# Mutating an antibody Fv against MliC

The target is MliC, the membrane-bound lysozyme inhibitor of c-type lysozyme from Enterobacterales.

Target sequence: MKKMLLAVLALGLTGCVNPYNYREDQKPEALFSTSRDASDVQQCILAAWQNTPLMSAILQQKTGMYYSVLASGDNVDVYSDNGRTLIKFYSLRGSLDITNGKEKRISGIKSCL

Starting Fv, with VH and VL each numbered sequentially: VH: EVQLQQSGAELVKPGASVKLSCKASGYNIYFIEAYWVKQRPGQGPEWIGEIYPSFDVTKFNEKFKSKATLTVDKSSSTAYIQLSSLTSEDSAVYYCSSYALPPNSPHGKEYWGQGTTLTVSS VL: DVVMTQTPKFLLVSAGDRVTITCKASQSAKDKVAWYQQKPGQSPKLLIYYASKRQTGVPDRFTGSGYGTDFTFTISAVQAEDLAVYFCQQSYGETVTFGGGTKLEIK

This is the structural model for those sequences.
């Protein structure tokens, strides 16, 4: 009884998505590819999301091979793979998404392909 | 094992339309791109266009914009090309290609179908 | 559109010979050039991407080089199984274009 309760509480406290684990803890919302260089695409998405920030700070981050743009749970990774630039978009926005935030983020990504 | 299996050879009359298919097996078509190439005998390939299954976004070679329509059925993991107003100039082998990305990996791979021969004869 | 001018169109060589094929792009493709091999009756096979990187499983006798507009593909010692048509592809920018191909035959 006590051991099972402790395990449930511990799991609940360690399950938060953050700027460093989202790619491991979430399924991508959308995938894209382009022939443009990964760093150029990151800068383009950064600018596009800054033009429609949705009340979030828009930050860039480099983690290993990933050129990322982060917007408070709307996160995109841009990287090179076998002669292609790949883009993975992740979002904490639920299925309701009343402000169409996912679509607005995706529209910004699509403008950079 | 990943394979792209294309539909069988087609013999059609001028003016008709045809829809060719390209089915992925051994993985879900997840989901970077599907693209199509036309190759006439003794000639270099021509890129027709590509489609990104996650969004119905299509890029075309301008030469083919009015000739070809690209679609993807995600549930069957099948890409399609429809060719309209066929002429003898459309007689060729049509290849599909896909960059397939397993859900758990950052690394994908380029796969090619075996080609579909289209013959347009009067 | 970026035109890829591929030369030569035809090569007849002996086993062991060095083969050189070139592609010139009408505008910069940076390093976004690939080289494909197409054996008779088969679909294209990617050999080289990013101008110079070998795809996994491709023998080291196949090499590529170049940046911008001038690209070179080399087979250092041709083998009988290398009989194929070879073509370059650029994928920089909004379109994909291929070279016209080089038919390689072995005496």
């Amino acid at each position: 009884m006590k051991k099972m309760l402790l395990a449930v509480l511990a799991l609940g406290l360690t399950g938060c998505v953050n700027p460093y684990n989202y790619r491991e803890d979430q399924k991508p919302e959308a995938l894209f590819s382009t022939s443009r260089d990964a760093s150029d695409v990151q800068q383009c998405i950064l600018a596009a999301w800054q033009n429609t920030p949705l009340m979030s700070a828009i930050l860039q981050q480099k983690t290993g091979m990933y050129y990322s743009v982060l917007a408070s749970g709307d996160n995109v990774d841009v990287y090179s793979d076998n002669g292609r630039t790949l883009i993975k978009f992740y979002s904490l926005r639920g299925s309701l998404d009343i402000t169409n935030g996912k679509e607005k983020r995706i529209s910004g990504i699509k403008s950079c392909l | 094992e990943v394979q792209l299996q294309q539909s069988g050879a087609e013999l059609v009359k001028p003016g008709a339309s045809v829809k060719l298919s390209c089915k992925a097996s051994g993985y879900n078509i997840y989901f970077i791109e599907a693209y199509w190439v036309k190759q006439r005998p003794g000639q270099g390939p021509e890129w027709i266009g590509e489609i990104y299954p996650s969004f119905d976004v299509t890029k075309f070679n301008e030469k083919f914009k009015s000739k070809a329509t690209l679609t993807v059925d995600k549930s069957s993991s099948t890409a399609y090309i429809q060719l309209s107003s066929l002429t003898s100039e459309d007689s060729a082998v049509y290849y599909c290609s896909s960059y397939a990305l397993p859900p758990n990996s950052p690394h994908g791979k380029e796969y090619w179908g075996q080609g579909t021969t289209l013959t347009v004869s009067s | 559109d970026v035109v890829m001018t591929q030369t030569p169109k035809f090569l007849l060589v002996s086993a062991g010979d060095r083969v050189t094929i070139t592609c010139k792009a009408s505008q910069s493709a940076k390093d976004k050039v690939a080289w494909y091999q197409q054996k008779p009756g088969q679909s294209p096979k990617l050999l080289i991407y990013y101008a110079s990187k070998r795809q996994t499983g491709v023998p080291d006798r196949f090499t590529g080089s170049g940046y911008g507009t001038d690209f070179t593909f080399t087979i250092s010692a041709v083998q009988a199984e290398d009989l194929a048509v070879y073509f370059c592809q650029q994928s920089y920018g909004e379109t994909v274009t291929f070279g016209g191909g080089t038919k390689l035959e072995i005496k």

Every structure and outcome here is a computed prediction, with no lab measurement behind it.

## VH Y30F and S54E

In the starting design, the first incumbent, VH Tyr30 (CDR-H1) rests on MliC Leu31, which VH Ser54 (CDR-H2) only grazes. My read on Y30F with S54E is a probable loss in predicted affinity. The mutant cannot be placed reliably, so neither the missing hydroxyl nor the added charge can be singled out.

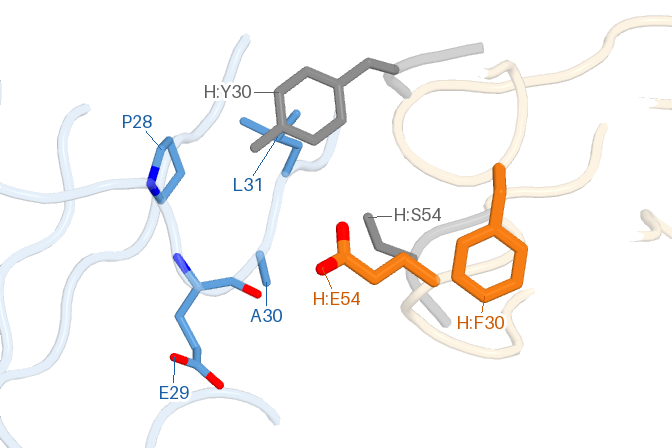
VH Y30F and S54E overlaid on the earlier pose near MliC Pro28 to Leu31, with old side chains gray, new ones orange and target residues blue. Each close-up shows one of several predicted models, with close polar atoms joined by dashes; the description keeps to bonds found in a majority of the models.

## VH Y99F and VL K32N

VH Tyr99 (CDR-H3) hydrogen-bonds to MliC Asp81 and Asn82 and lies against Asn82, Arg84 and Leu86. VL Lys32 (CDR-L1) forms a salt bridge with MliC Asp37. Together, Y99F and K32N lower the predicted affinity. No dependable pose emerges. Losing the hydroxyl, the positive charge or both could be responsible.

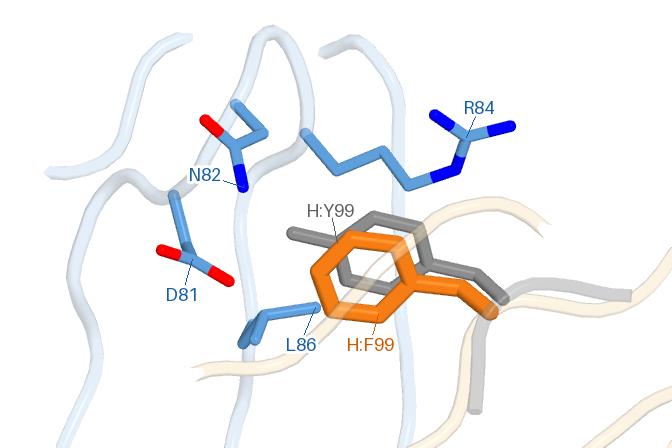
VH Y99F overlaid on the earlier pose beside MliC Asp81, Asn82, Arg84 and Leu86.

## VH I32Q and Y99L

VH Ile32 (CDR-H1) sits against MliC Leu31, Ser33 and Leu86, and VH Tyr99 engages the Asp81 loop. I32Q with Y99L is worth a look because the pair is predicted to impair binding. The pose is uncertain. A polar amide may suit the target's leucines poorly, but its effect cannot be separated from removing the tyrosine.

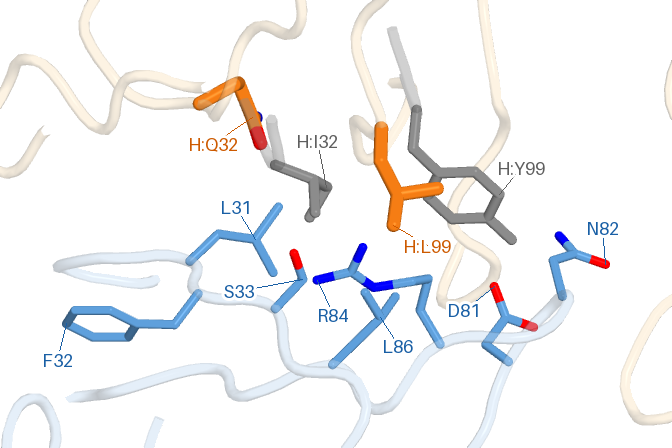
VH I32Q and Y99L with MliC Leu31 to Ser33, Asp81, Asn82, Arg84 and Leu86.

## VH K59N

VH Lys59 (CDR-H2) just brushes MliC Thr34 and Leu113. The complex bearing K59N is predicted to be looser than the incumbent's. It has no trustworthy pose, and such faint original contacts do not explain the loss.

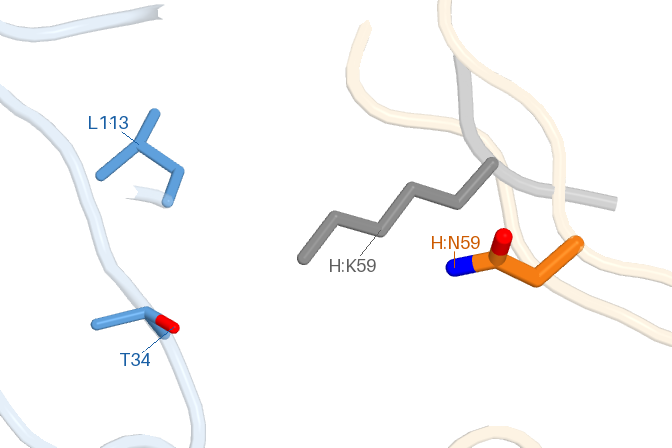
VH K59N near MliC Thr34 and Leu113.

## VL Y49I

VL Tyr49, a framework residue, hydrogen-bonds to MliC Asn82 and lies over Asn82 and Gly83. I read Y49I as a probable drop in modelled affinity. The mutant finds no convincing placement. Isoleucine keeps hydrophobic bulk but has neither a flat ring nor a hydroxyl, and this target loop may need one or both.

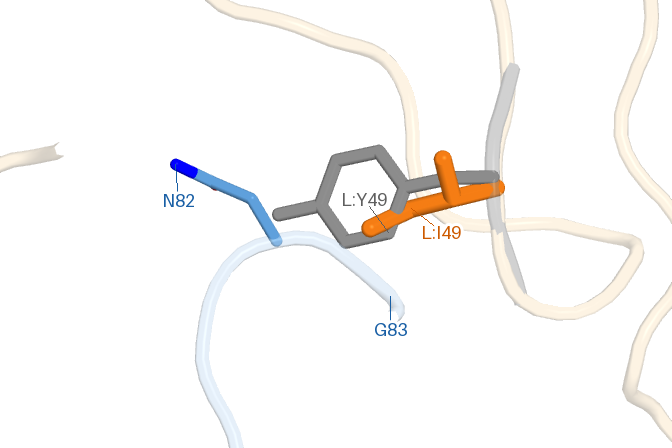
VL Y49I overlaid on the earlier pose at MliC Asn82 and Gly83.

## VL Y49Q

The same VL tyrosine, covering MliC Asn82 and Gly83, now becomes glutamine. Y49Q lowers the predicted affinity, again leaving the pose unresolved. Glutamine can hydrogen-bond, so the two replacements together suggest that neither polarity nor hydrophobicity alone matches tyrosine's shape and reach.

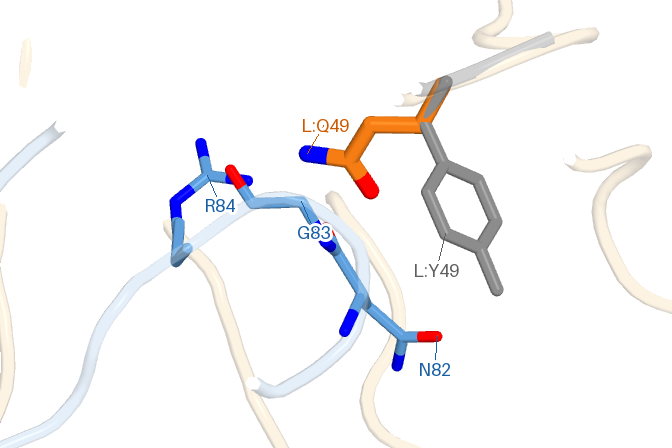
VL Y49Q overlaid on the earlier pose near MliC Asn82, Gly83 and Arg84.

## VH Y52Q

VH Tyr52 (CDR-H2) leans on MliC Ser33 and hydrogen-bonds to its backbone. Y52Q merits a look because it improves predicted binding, and it becomes the incumbent. Gln52 keeps the backbone bond and also bonds to the serine's side chain. A flexible amide that both donates and accepts hydrogen bonds probably suits this strand better than a bulky ring.

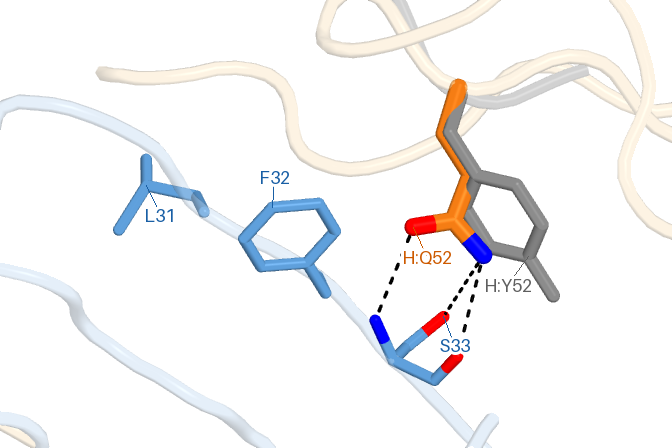
VH Y52Q beside MliC Leu31, Phe32 and Ser33.

## VH S54D and F55Y

In the incumbent's CDR-H2, VH Ser54 now hydrogen-bonds to the backbone of MliC Leu31, and VH Phe55 contacts MliC Phe32 and Lys110. With S54D and F55Y, the complex is predicted to be tighter, and both mutations are carried forward.

Asp54 retains the backbone bond and adds packing against MliC Ala30 and Phe32, while Tyr55 extends to MliC Leu113. VL Ser91 loses its backbone bond to MliC Ser35. Broader coverage around the target's Phe32 may outweigh that loss, though neither mutation is tested alone.

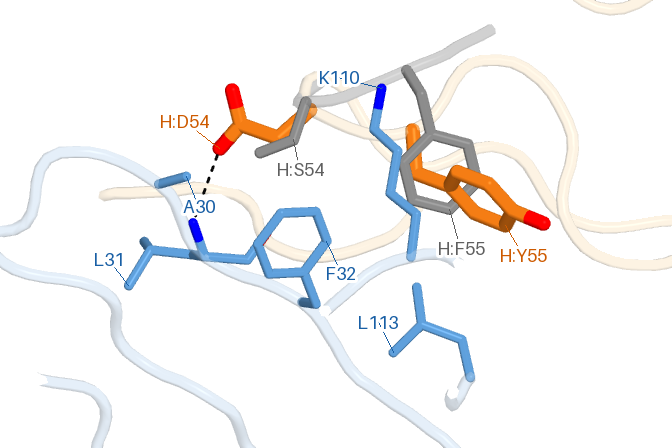
VH S54D and F55Y among MliC Ala30, Leu31, Phe32, Lys110 and Leu113.

## VH E33L

VH Glu33 (CDR-H1) hydrogen-bonds to MliC Ser33 and presses against MliC Arg84 in a salt bridge. My read on E33L is a probable gain in predicted affinity, making it the new incumbent.

Leu33 hardly reaches either residue, and VH Gln52 loses its bond to the serine's side chain, so the contacts do not explain the gain. Possibly burying the glutamate costs more in lost hydration than its bonds repay.

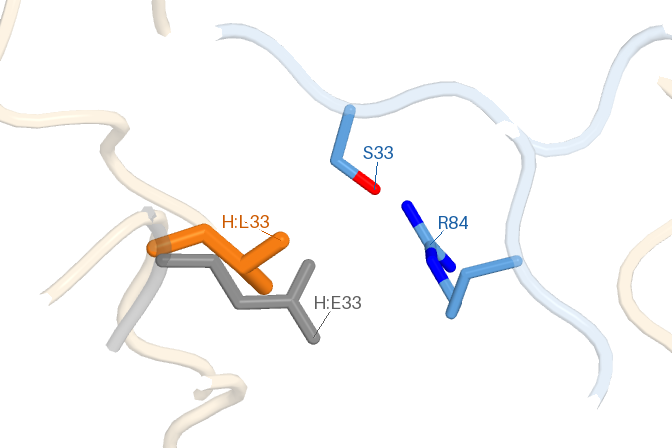
VH E33L with MliC Ser33 and Arg84.

## VH Y55Q

VH Tyr55 currently spans MliC Ala30, Phe32 and Ile106. Y55Q reduces the computed affinity, so tyrosine stays. Gln55 still meets MliC Phe32 and makes a backbone hydrogen bond with Lys110, but gives up Ala30 and Ile106. This largely hydrophobic patch seems to prefer a broad aromatic ring.

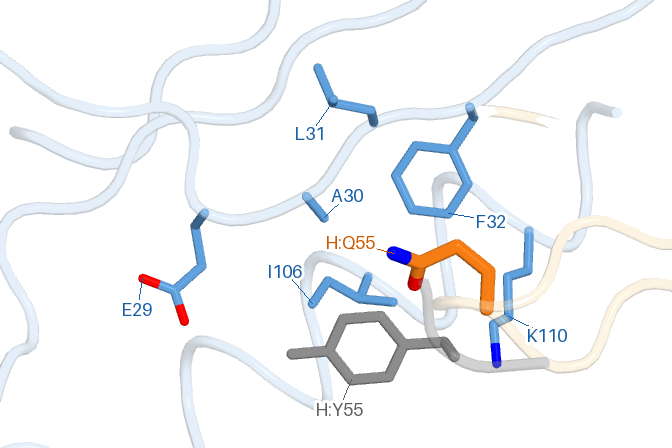
VH Y55Q near MliC Ala30, Phe32, Ile106 and Lys110.

## VH I32V

VH Ile32 touches MliC Leu31, Phe32, Ser33 and Leu86. I32V is of interest because it leaves predicted binding about where it is, and the incumbent stands. Valine, a methylene shorter, holds the Leu31 to Ser33 stretch but falls short of Leu86, suggesting that this last contact contributes little.

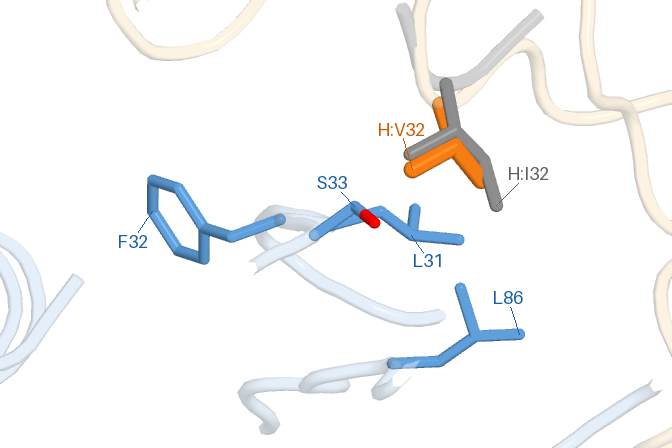
VH I32V against MliC Leu31, Phe32, Ser33 and Leu86.

## VH G108Y

VH Gly108 (CDR-H3) uses its backbone to hydrogen-bond with MliC Asp81 and Asn82. The complex bearing G108Y is predicted to be far looser than the incumbent's, and no reliable pose remains. Glycine permits close approach and unusual backbone angles, so a tyrosine probably crowds the site or distorts the loop.

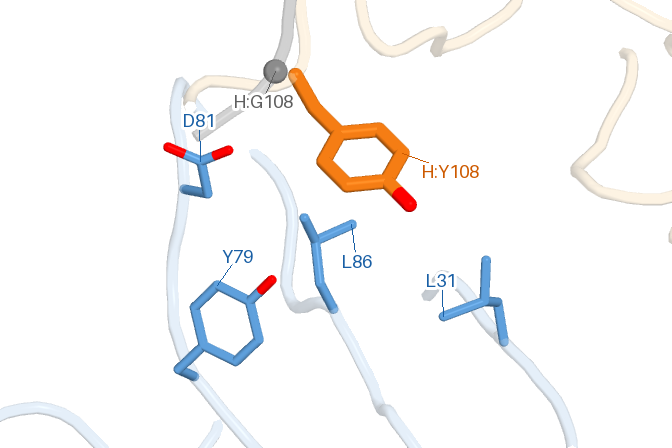
VH G108Y with MliC Leu31, Tyr79, Asp81 and Leu86.

## VH Y30T, Y35L and Y99L with VL S91R

VH Tyr30 contacts MliC Leu31, VH Tyr35 (CDR-H1) skims MliC Arg84, and VH Tyr99 engages MliC Asp81, Asn82, Arg84 and Leu86. VL Ser91 (CDR-L3) again has its backbone bond to MliC Ser35. I read these mutations together as probably no real difference in predicted affinity, and none is kept.

Thr30 still touches MliC Leu31, Leu35 makes no lasting contact, and Leu99 retains only MliC Arg84. Arg91 brings a like charge close to that arginine. Elsewhere VH Leu101 gains MliC Leu31, while VH Ile32, Ser105 and His107 lose their links to MliC Phe32, Lys88 and Met65, respectively. The contacts do not explain why so much loss is tolerated, but Tyr99 is evidently replaceable in this background.

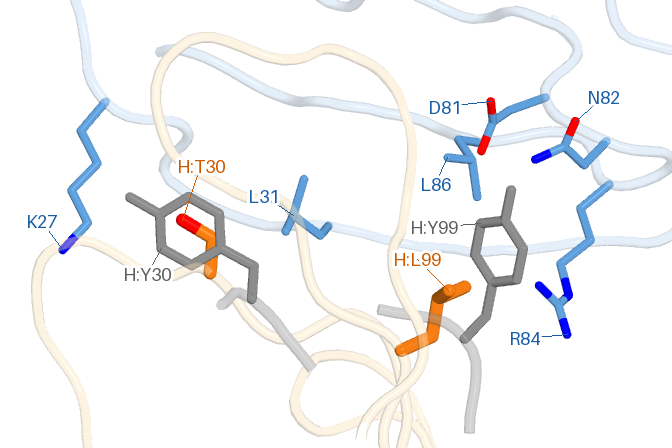
VH Y30T and Y99L with MliC Leu31, Asp81, Asn82, Arg84 and Leu86.

## VL Y50H

VL Tyr50 (CDR-L2) lies on MliC Gly83. Y50H keeps the predicted affinity essentially unchanged and is not adopted. Histidine covers the same glycine, although VH Tyr99 stops packing against MliC Asn82. A smaller flat ring appears sufficient here.

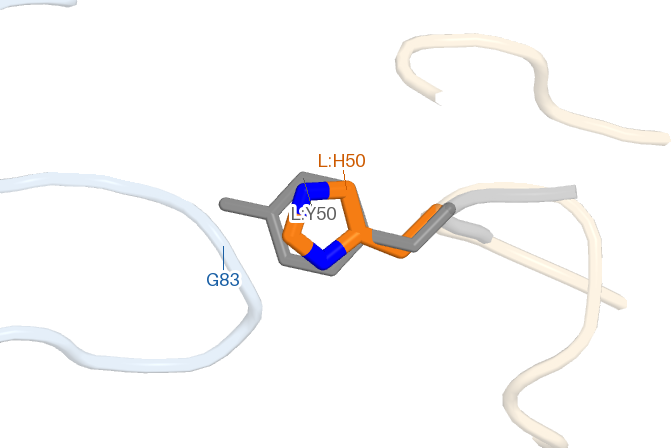
VL Y50H at MliC Gly83, with the old binder overlaid on the new pose.

## VL V96H

VL Val96 (CDR-L3) has no persistent contact with the target. V96H deserves a look because it strengthens predicted binding, and it takes over as the incumbent. His96 only just reaches MliC Ser35, while VH Tyr99 gains packing against MliC Asp81. The benefit may be indirect, with the larger side chain helping to seat the neighboring loops.

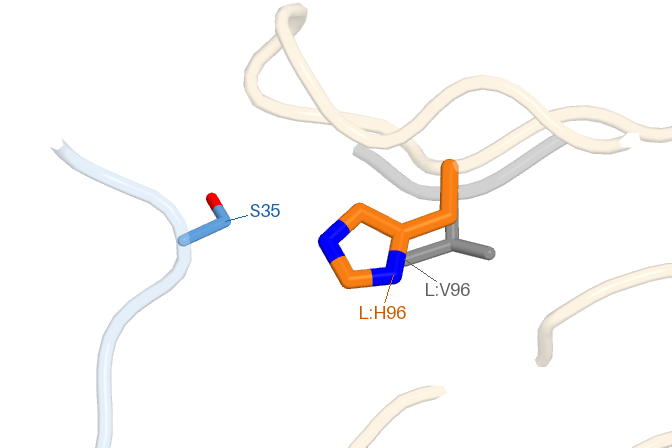
VL V96H near MliC Ser35.

## VH P53Y and P103V with VL K30R and K53S

VH Pro53 (CDR-H2) and VL Lys53 (CDR-L2) make no stable target contact, VH Pro103 (CDR-H3) grazes MliC Lys88, and VL Lys30 (CDR-L1) forms a salt bridge with MliC Asp37. The complex carrying all these mutations is predicted to be tighter, and the set is carried forward.

Arg30 preserves the salt bridge, while Tyr53, Val103 and Ser53 have no consistent hold on the target. VH Ile32 and Leu33 gain packing on MliC Ser33, and VH Glu50 forms a salt bridge with MliC Arg84. VH Ile32, Gln52 and Tyr55 lose packing on MliC Leu86, Ser33 and Ala30, respectively. Replacing the prolines may let the loops resettle, but no single mutation can be credited.

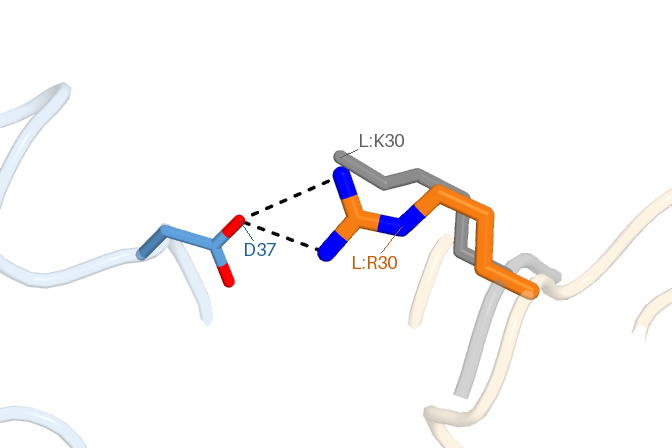
VL K30R beside MliC Asp37.

## VH I32V in the updated background

VH Ile32 now rests on MliC Leu31, Phe32 and Ser33. My read on I32V is probably no real change in predicted affinity, so isoleucine remains. Valine keeps the same contacts, and VL His96 gains a hydrogen bond to MliC Ser35. Either branched hydrophobic side chain seems to fit.

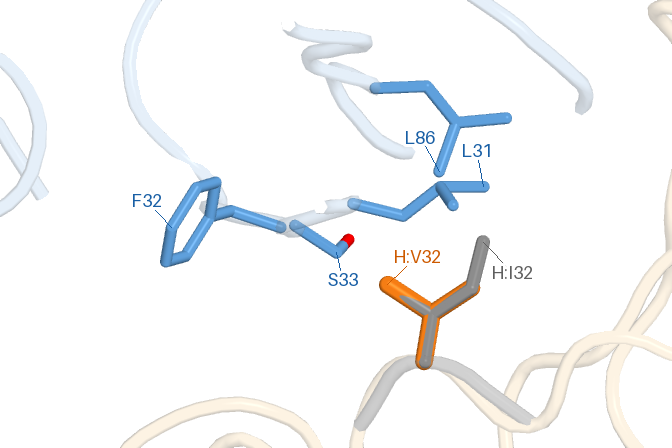
VH I32V with MliC Leu31, Phe32, Ser33 and Leu86.

## The resulting design and what MliC wants

The best design carries VH E33L, Y52Q, P53Y, S54D, F55Y and P103V with VL K30R, K53S and V96H. It is predicted to bind far better than the start, with a confidently modelled interface.

Its sequence: VH: EVQLQQSGAELVKPGASVKLSCKASGYNIYFILAYWVKQRPGQGPEWIGEIQYDYDVTKFNEKFKSKATLTVDKSSSTAYIQLSSLTSEDSAVYYCSSYALPVNSPHGKEYWGQGTTLTVSS VL: DVVMTQTPKFLLVSAGDRVTITCKASQSARDKVAWYQQKPGQSPKLLIYYASSRQTGVPDRFTGSGYGTDFTFTISAVQAEDLAVYFCQQSYGETHTFGGGTKLEIK

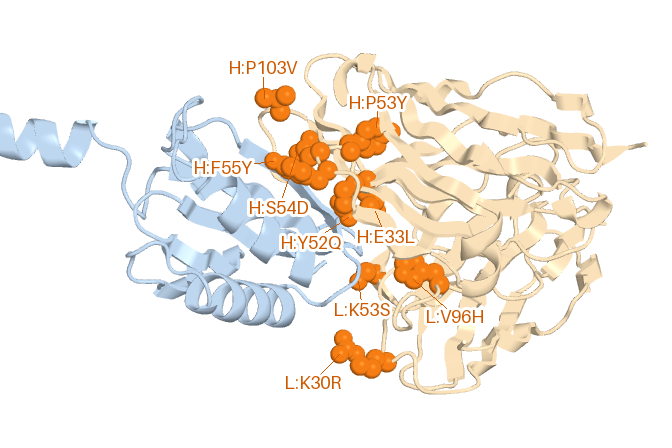
The whole final complex, with MliC pale blue, the Fv pale orange and side chains that differ from the start as orange spheres.

Along MliC Leu31 to Ser33, the predictions favor a branched hydrophobic residue at VH 32, leucine over glutamate at VH 33, and glutamine at VH 52 bonding to the target backbone. VH Asp54 and Tyr55 are favored as a pair, with the aromatic ring covering MliC Phe32, Ile106 and Lys110.

Around MliC Asp81 to Gly83, they favor glycine at VH 108, tyrosine at VL 49 and a flat ring at VL 50. VH Tyr99 and His107 bond to MliC Asp81, though the tyrosine can be replaced in at least one combination. The best design also meets MliC Asp37 with positive side chains at VL 30 and 32, and MliC Arg84 with VH Glu50. Histidine is preferred to valine at VL 96 despite little direct contact.

Above all, the predictions argue against a bulky residue at VH 108. They also disfavor isoleucine or glutamine at VL 49, glutamine at VH 55 and asparagine at VH 59.